The target is a DUF3168 domain-containing protein from Clostridium.

Target sequence: MDIIELVAESLEPLNLDVIYGWYDKNLNDTHITYLEFDNSEGEFANDEATTEEHYITVDLWTKDSSEVTILKKEIKRLLKLGGFFYQDGADQTEPQTDGSILFHITTRWLYEENL

Starting nanobody: QLQLQESGPGLVKPSETLSLTCTVSGGEVLTIFSPGGWIRQPPGKGLEWIGHIDKSGRTYYNPSLENRVTISVDTSKNQFSLKLSSVTAADTAVYYCARMEWDELLPLVKEVRGQGTLVTVSS

Co-folded model of the target and the binder:
């Protein structure tokens, strides 16, 4: 299972830049970053794990406040279709040095991989 | 309070391996949901993510660098490290180590980053 490809494939309909990796607050165009920040073994049978749990952050970065609600909703819809289970999220603003505001929408997800 | 400090040689010869260490103080080297990573900024360019390592020791690398990168952790020294092999002049950059931290009460992501260390690749 390639979680990196699965996230990118799930979000492909948005037609946005979807970037795997550690996010950088200085990116100013509307884009999505994602990263697996932890994983663990899930269910066990005969003392062997039967699932692996992947914890992923998917973050939306945009300066366009009018798109925030719509894009957040679409990200959530597409990831749910991709088999990701929504955990939580937060909406934040980050003032930029040029006086503009960068909206930062964090969503966190669980994906259970059957082993 | 968590603090990060990069250390390593400032000058590396072409084709050799760049090796840096990040020493973490004021907290654990890695915690659950708080990976440690490496970022670089070449002269006149933006920041580039190199990779990170989670508490379980799983590594995640930038695909453009993955064949040359090794990130590891030494919990006994409270350190994590970067090795980048077969360097060229294009690898000259300021290198930063960083920790991504999640707030348990609020699902926020924030970064704690070291001051950075310049590594020059030159013969």
């Amino acid at each position: 299972m390639d979680i990196i490809e699965l996230v990118a494939e799930s979000l492909e309909p948005l037609n946005l830049d979807v970037i795997y990796g550690w996010y950088d607050k200085n990116l100013n165009d509307t884009h999505i970053t994602y990263l697996e920040f932890d994983n663990s073994e899930g269910e066990f049978a005969n003392d062997e794990a039967t699932t692996e749990e992947h914890y992923i952050t998917v973050d939306l970065w945009t300066k366009d406040s009018s798109e925030v609600t719509i894009l957040k909703k679409e990200i959530k819809r597409l990831l749910k279709l991709g088999g990701f289970f929504y955990q939580d999220g937060a909406d934040q603003t980050e003032p930029q040095t040029d006086g503009s505001i960068l909206f930062h929408i964090t969503t966190r997800w669980l994906y259970e991989e059957n082993l | 309070q968590l603090q990060l400090q990069e250390s390593g040689p400032g000058l590396v010869k072409p084709s050799e391996t760049l090796s840096l260490t990040c020493t973490v103080s004021g907290g654990e080297v890695l915690t659950i949901f708080s990976p440690g990573g490496w970022i670089r900024q070449p002269p006149g360019k933006g920041l580039e993510w190199i990779g990170h390592i989670d508490k379980s020791g799983r590594t995640y690398y930038n695909p453009s660098l993955e064949n040359r990168v090794t990130i590891s952790v030494d919990t006994s020294k409270n350190q994590f490290s970067l090795k980048l092999s077969s360097v060229t002049a294009a690898d000259t950059a300021v290198y930063y180590c960083a920790r991504m931290e999640w707030d348990e009460l609020l699902p926020l992501v924030k970064e704690v980053r070291g001051q950075g260390t310049l590594v020059t690749v030159s013969s």

All structures and binding outcomes here are computed predictions, not laboratory measurements.

## Step 1: Ile32 and Glu111

Binder Ile32 grazes target Asp38, and binder Glu111 hydrogen-bonds to target Trp22. What follows from changing Ile32 to Leu and Glu111 to Val?

The variant is predicted to bind worse than the start, with no reliable placement on the target. Valine's side chain cannot hydrogen-bond, which may explain the loss, though either replacement could contribute.

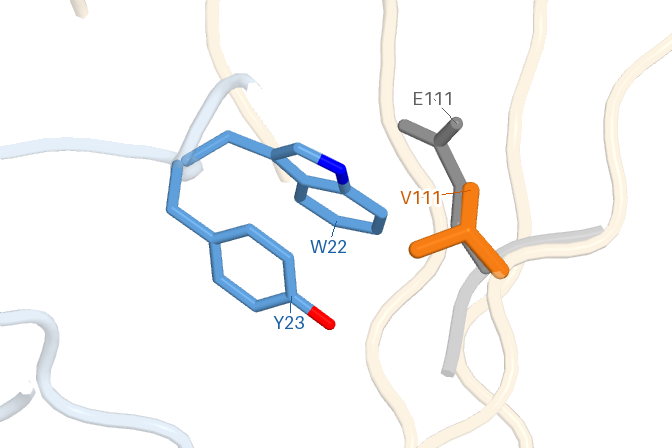
Glu111 to Val, overlaid on the earlier pose, with the old side chain gray, the new one orange, and target Trp22 and Tyr23 blue. Each close-up shows one of several predicted models, with close polar atoms joined by dashes; the description keeps to bonds found in a majority of the models.

## Step 2: Asp54 and Pro107

Binder Asp54, in CDR2, sits near target Asp38, while Pro107, in CDR3, rests on target Asp88, Gly89, Ala90 and Arg108. How do Asp54 to Ser and Pro107 to Leu fare?

They bring a large predicted gain, and this variant becomes the current lead. Binder Ser54 and Ser56 both hydrogen-bond to target Asp38, whereas Leu107 only brushes the target. Trading repulsion between negative charges for hydrogen bonds is the likeliest reason, although neither replacement is tested alone.

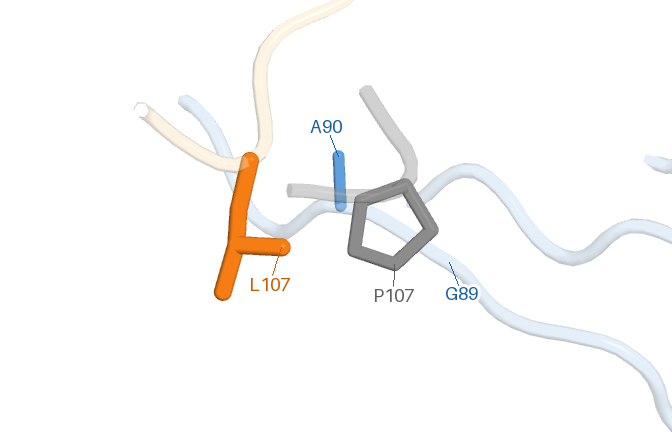
Pro107 to Leu beside target Gly89 and Ala90, with the old binder overlaid on the new pose.

## Step 3: Tyr60 and Leu108

Binder Tyr60, in CDR2, lies against target Glu36, and Leu108, in CDR3, against target Gln92. What is the effect of Tyr60 to Lys with Leu108 to Val?

The predicted effect is strongly negative, so both are dropped. No dependable complex emerges. Lysine could complement the acidic surface nearby, but may be a poor substitute for a flat ring, and valine has less reach than leucine.

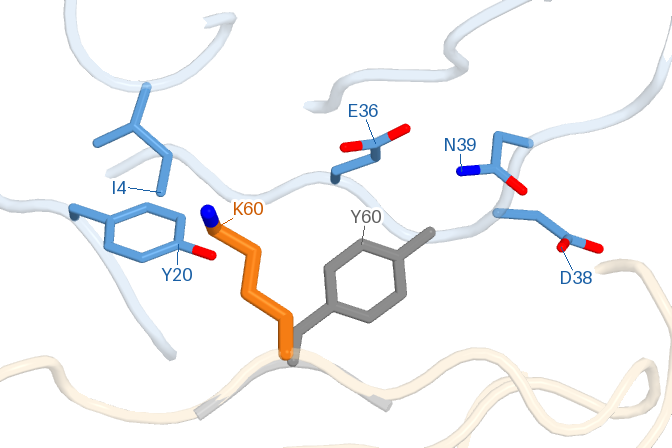
Tyr60 to Lys, overlaid on the earlier pose, near target Glu36, Asp38 and Asn39.

## Step 4: Met100 and Val109

In CDR3, Met100 touches target Trp22 and Tyr23, while Val109 touches target Thr106 and makes a backbone hydrogen bond to target Gln92. What happens with Met100 to Asp and Val109 to Gln?

The variant is predicted to bind far worse than the current lead, and its position is uncertain. Both replacements put polar groups where hydrophobic ones sat, and burying a charge against tryptophan is probably costly.

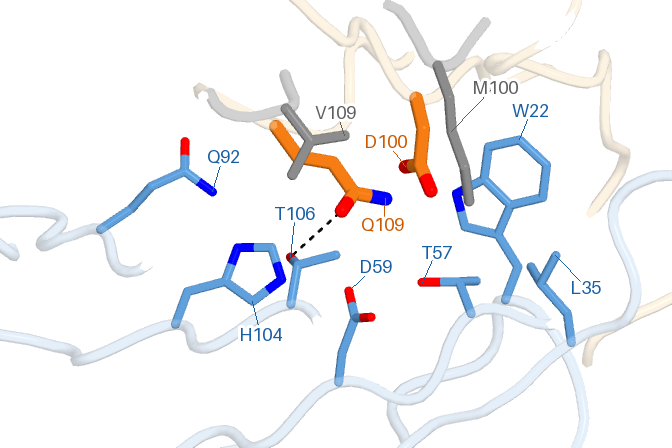
Met100 to Asp and Val109 to Gln, with target Trp22, Gln92 and Thr106.

## Step 5: Tyr60 and Tyr61

Binder Tyr60 contacts target Glu36, and its neighbour Tyr61 skims target Tyr20. How does the design respond to Tyr60 to Asn and Tyr61 to Phe?

A large predicted loss leaves the current lead in place. The binder has no convincing bound arrangement. Losing the ring at position 60 seems a likelier cause than losing a peripheral hydroxyl at 61, but the effects cannot be separated.

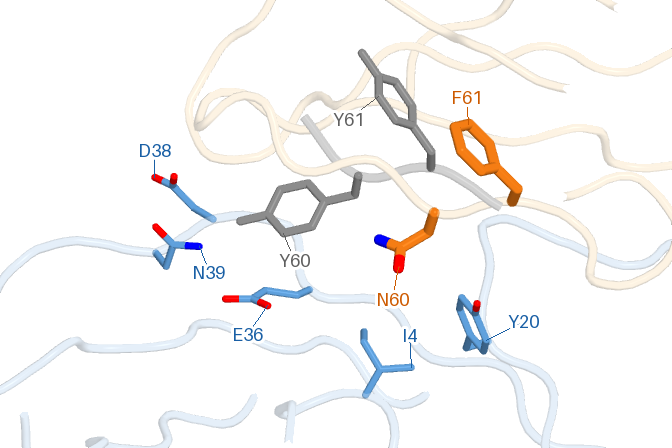
Tyr60 to Asn and Tyr61 to Phe, with target Tyr20 and Glu36.

## Step 6: Tyr60 and Met100

Binder Tyr60 meets target Glu36, and binder Met100 meets target Trp22 and Tyr23. What comes of Tyr60 to Arg with Met100 to Val?

Predicted binding is much worse, and neither is kept. The complex cannot be modelled with confidence. Arginine may fit poorly in the tyrosine's place, and short, branched valine may not reach both target rings.

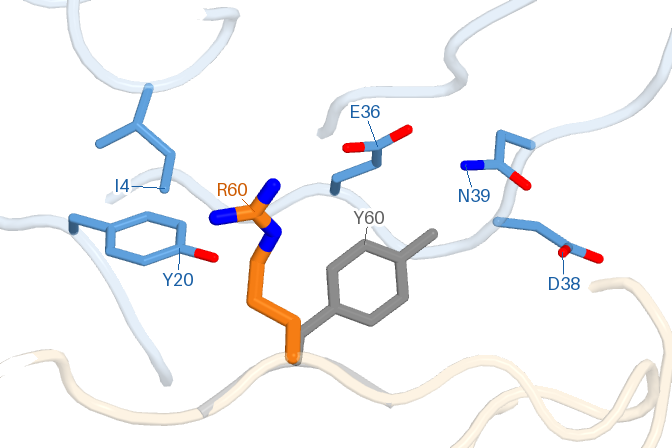
Tyr60 to Arg, overlaid on the earlier pose, near target Tyr20, Glu36 and Asp38.

## Step 7: Tyr60 and Val109

Suppose Tyr60 to Arg, beside target Glu36, comes instead with Val109 to Thr, at the contact with target Gln92 and Thr106. What is the result?

The predicted effect is strongly negative, and the current lead stands. Again no trustworthy pose appears. Arg60 is the common suspect in both pairings, though threonine also adds a hydroxyl to a hydrophobic side-chain contact.

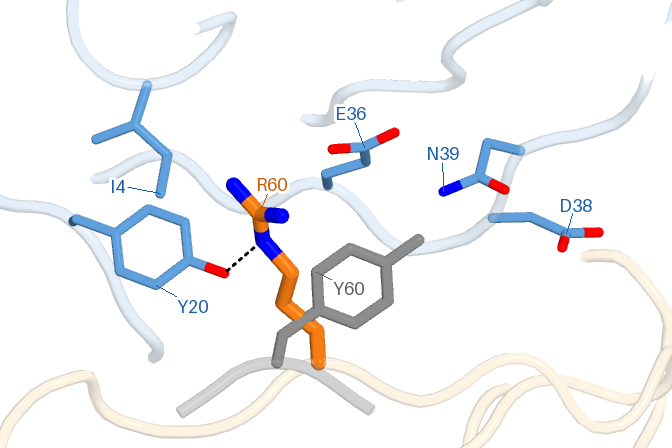
Tyr60 to Arg, with target Glu36, Asp38 and Asn39.

## Step 8: Ser56 and Tyr60

In CDR2, Ser56 hydrogen-bonds to target Asp38 and Tyr60 leans on target Glu36. What do Ser56 to Asp and Tyr60 to Phe do?

Together they cause a large predicted loss and are set aside. The binder's placement is unresolved. Asp56 probably repels target Asp38, while phenylalanine keeps the ring but gives up a hydroxyl that may also matter.

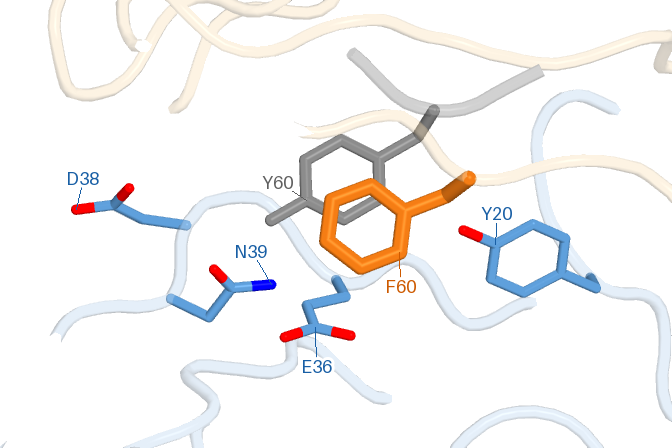
Tyr60 to Phe, with target Tyr20, Glu36, Asp38 and Asn39.

## Step 9: Met100 and Trp102

Binder Met100 sits against target Trp22 and Tyr23, and binder Trp102 covers target Gly89, Ala90, Thr106 and Arg108. How do Met100 to Phe and Trp102 to Met compare with the current lead?

This variant is predicted to bind far worse. Phe100 still meets target Trp22, but Met102 hardly reaches the target, and binder Leu108 and Val109 lose their packing against target Gln92 and Thr106, respectively. Methionine probably cannot replace the broad indole ring, and rigid phenylalanine may also disturb the loop.

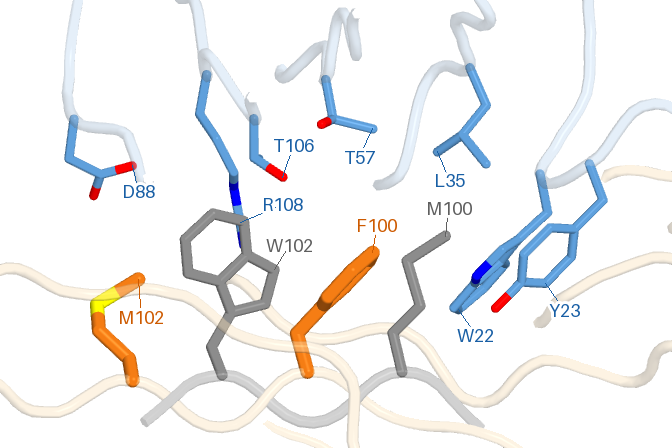
Met100 to Phe and Trp102 to Met, with target Trp22, Tyr23, Asp88 and Arg108.

## Step 10: Ser54 and Tyr60

Binder Ser54 hydrogen-bonds to target Asp38, and binder Tyr60 touches target Glu36. What about Ser54 to Asn with Tyr60 to Pro?

The predicted loss is large, so the current lead is unchanged. No credible pose is found. Proline removes the aromatic ring and may distort the CDR2 backbone, while asparagine may fit less neatly than serine.

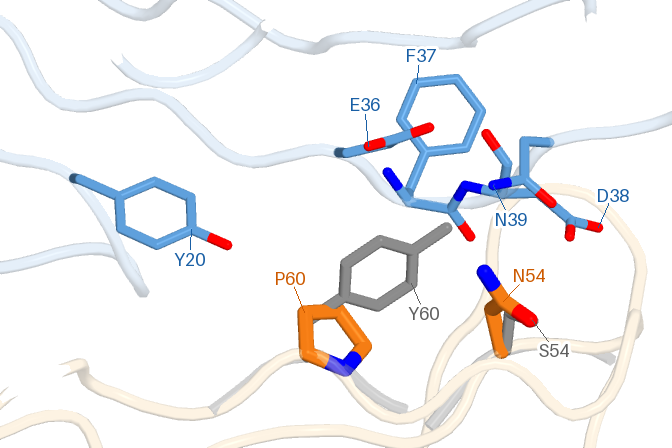
Ser54 to Asn and Tyr60 to Pro, overlaid on the earlier pose, near target Glu36 and Asp38.

## Step 11: Trp102

Binder Trp102 lies across the target's strands at Gly89, Ala90, Thr106 and Arg108. What does Trp102 to Tyr do alone?

Its predicted effect is negative, and tryptophan stays. Tyr102 holds no consistent contact, and target Tyr23 exchanges binder Met100 for Ile39, Glu111 and Arg113 as partners. Being aromatic is apparently not enough here, and the larger ring system seems to matter.

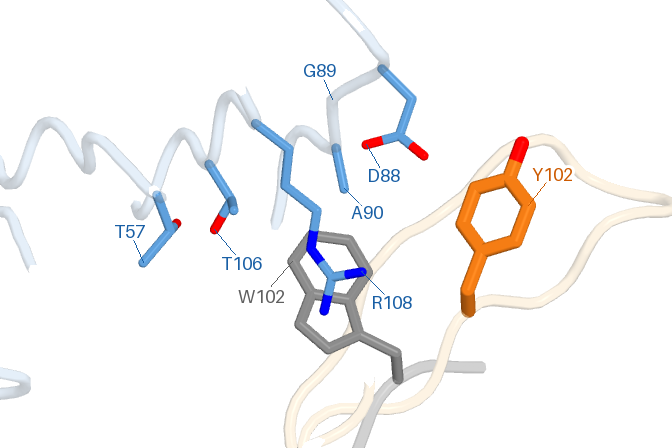
Trp102 to Tyr, with target Gly89, Ala90, Thr106 and Arg108.

## Step 12: Pro35

Binder Pro35, in CDR1, nestles against target Trp22 and Phe37. How does Pro35 to Leu fare?

It is predicted to bind worse than the current lead. Binder Leu35 keeps only target Phe37, and among other shifts, binder Arg58 loses a salt bridge to target Glu52. The bulkier side chain may nudge neighbouring loops out of position.

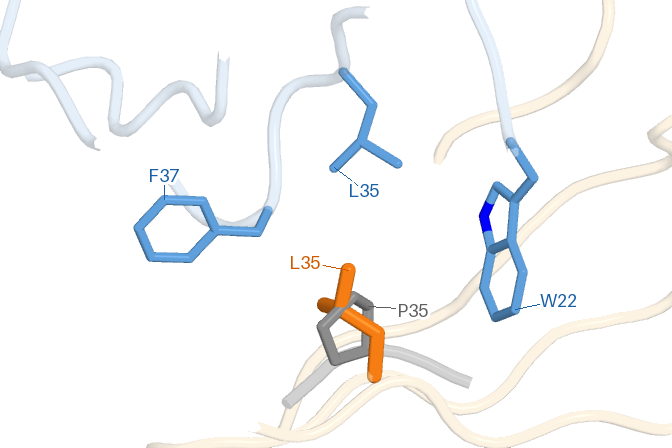
Binder Pro35 to Leu, with target Trp22, Leu35 and Phe37.

## Step 13: Leu108

Binder Leu108 rests against target Gln92. What follows from Leu108 to Arg?

There is a predicted gain, making this the current lead. Binder Arg108 still lies against target Gln92, while binder Trp102 and Val109 lose contact with target Thr106. A long side chain with a polar tip may suit glutamine, but the contacts do not explain the gain.

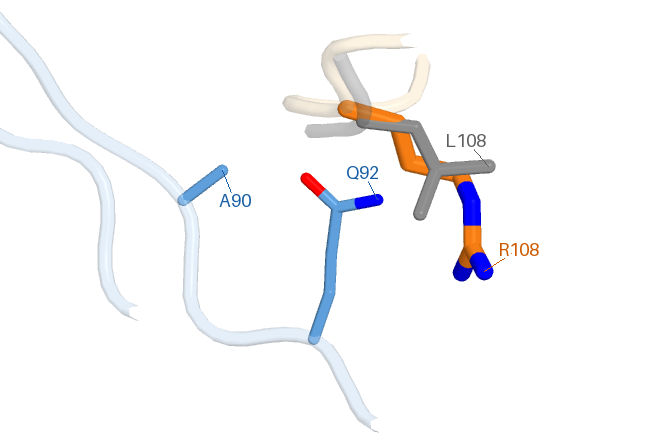
Binder Leu108 to Arg, with target Ala90 and Gln92.

## Step 14: Pro35 and Arg58

Binder Pro35 touches target Trp22 and Phe37, and Arg58, in CDR2, hydrogen-bonds to target Asn39. What happens when Pro35 to Leu accompanies Arg58 to Gln?

The predicted effect is positive, and both join the current lead. Binder Leu35 now touches both target rings, and Gln58 rests against target Asn39. Binder Leu47 and Val109 pick up target Asp24 and Thr106, respectively, while Ser54 lets go of target Asp38. Given step 12, leucine's effect may depend on binder Gln58 or Arg108, or glutamine may outweigh its cost.

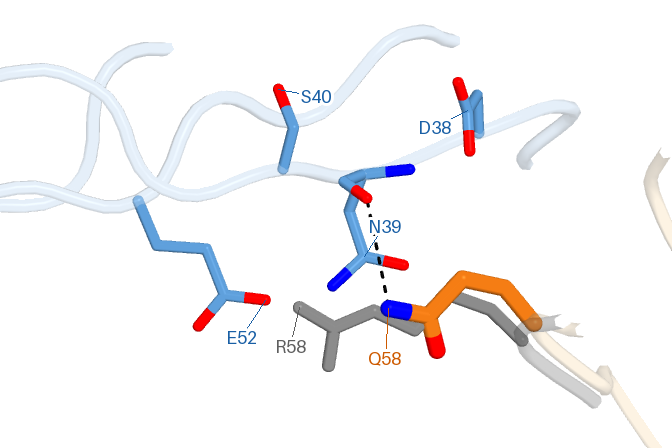
Arg58 to Gln, with target Asp38, Asn39 and Glu52.

## Step 15: Ala98

Binder Ala98, at the base of CDR3, touches target Trp22. What is the effect of Ala98 to Leu?

A large predicted loss results, so alanine is retained. The binder shifts, Leu98 finds no stable partner, and binder Leu35, Ile39 and His52 all lose target Trp22. Leucine probably crowds the pocket that holds this ring.

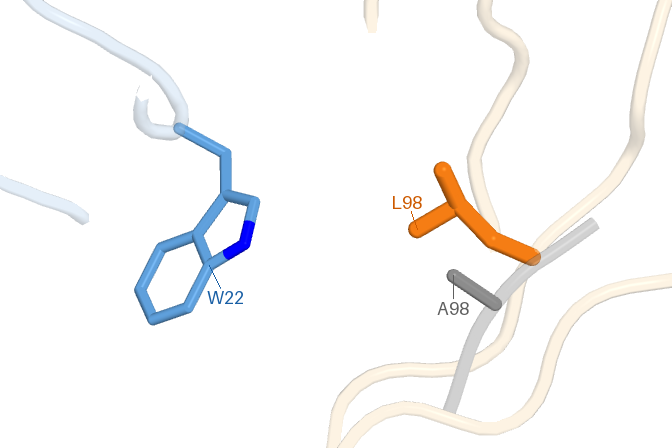
Ala98 to Leu, with target Trp22.

## Step 16: Tyr60 and Arg108

Binder Tyr60 now lies along target Glu36, Phe37 and Asp38, hydrogen-bonding to Asn39 and the backbone of Asp38 and Asn39. Binder Arg108 touches target Gln92. How do Tyr60 to Glu and Arg108 to Tyr fare?

The variant is predicted to bind far worse, and neither is kept. It has no well-defined pose. Glutamate probably disrupts the tyrosine's network and repels the target's acidic residues, though Tyr108 may share the blame.

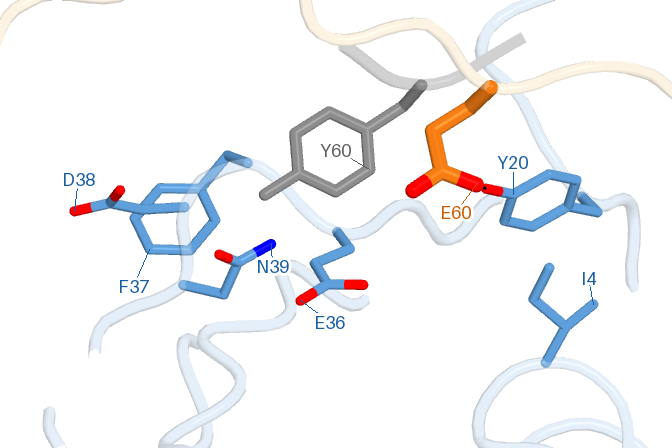
Tyr60 to Glu, with target Glu36, Phe37, Asp38 and Asn39.

## What this target wants

The best design is that of step 14, predicted to bind far better than the start. It carries Pro35 to Leu, Asp54 to Ser, Arg58 to Gln, Pro107 to Leu and Leu108 to Arg.

Final sequence: QLQLQESGPGLVKPSETLSLTCTVSGGEVLTIFSLGGWIRQPPGKGLEWIGHISKSGQTYYNPSLENRVTISVDTSKNQFSLKLSSVTAADTAVYYCARMEWDELLLRVKEVRGQGTLVTVSS

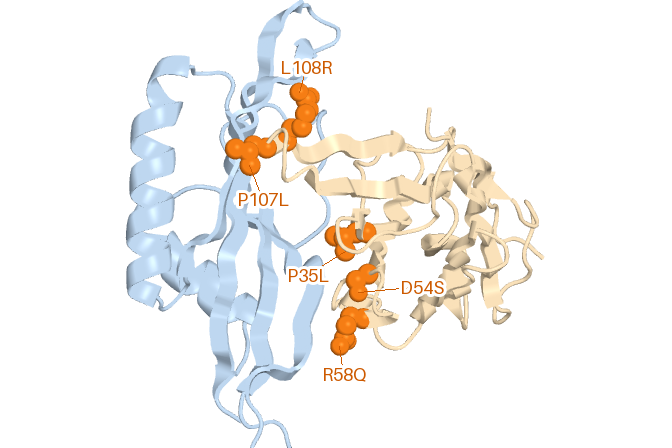
The final complex, with the target pale blue, the binder pale orange, and side chains that differ from the start as orange spheres.

The predictions favor a largely hydrophobic pocket around target Trp22, formed by binder Leu35, Ile39, Trp49, His52, Met100 and a small Ala98, with Glu111 supplying a hydrogen bond.

Along target Glu36 to Asn39, they favor neutral polar side chains in CDR2: serine at 54 and 56, glutamine at 58 (tested only with binder Leu35) and tyrosine at 60. Every variant lacking Tyr60 shows a large predicted loss, though each carries a second replacement. On the strands facing CDR3, they favor the binder's broad Trp102, long Arg108 and hydrophobic Val109.

They argue against negative charge near target Asp38, bulk at binder position 98 and smaller side chains at 102. Replacing binder Met100, Val109 or Glu111 also looks unfavorable, though that evidence comes only from paired replacements.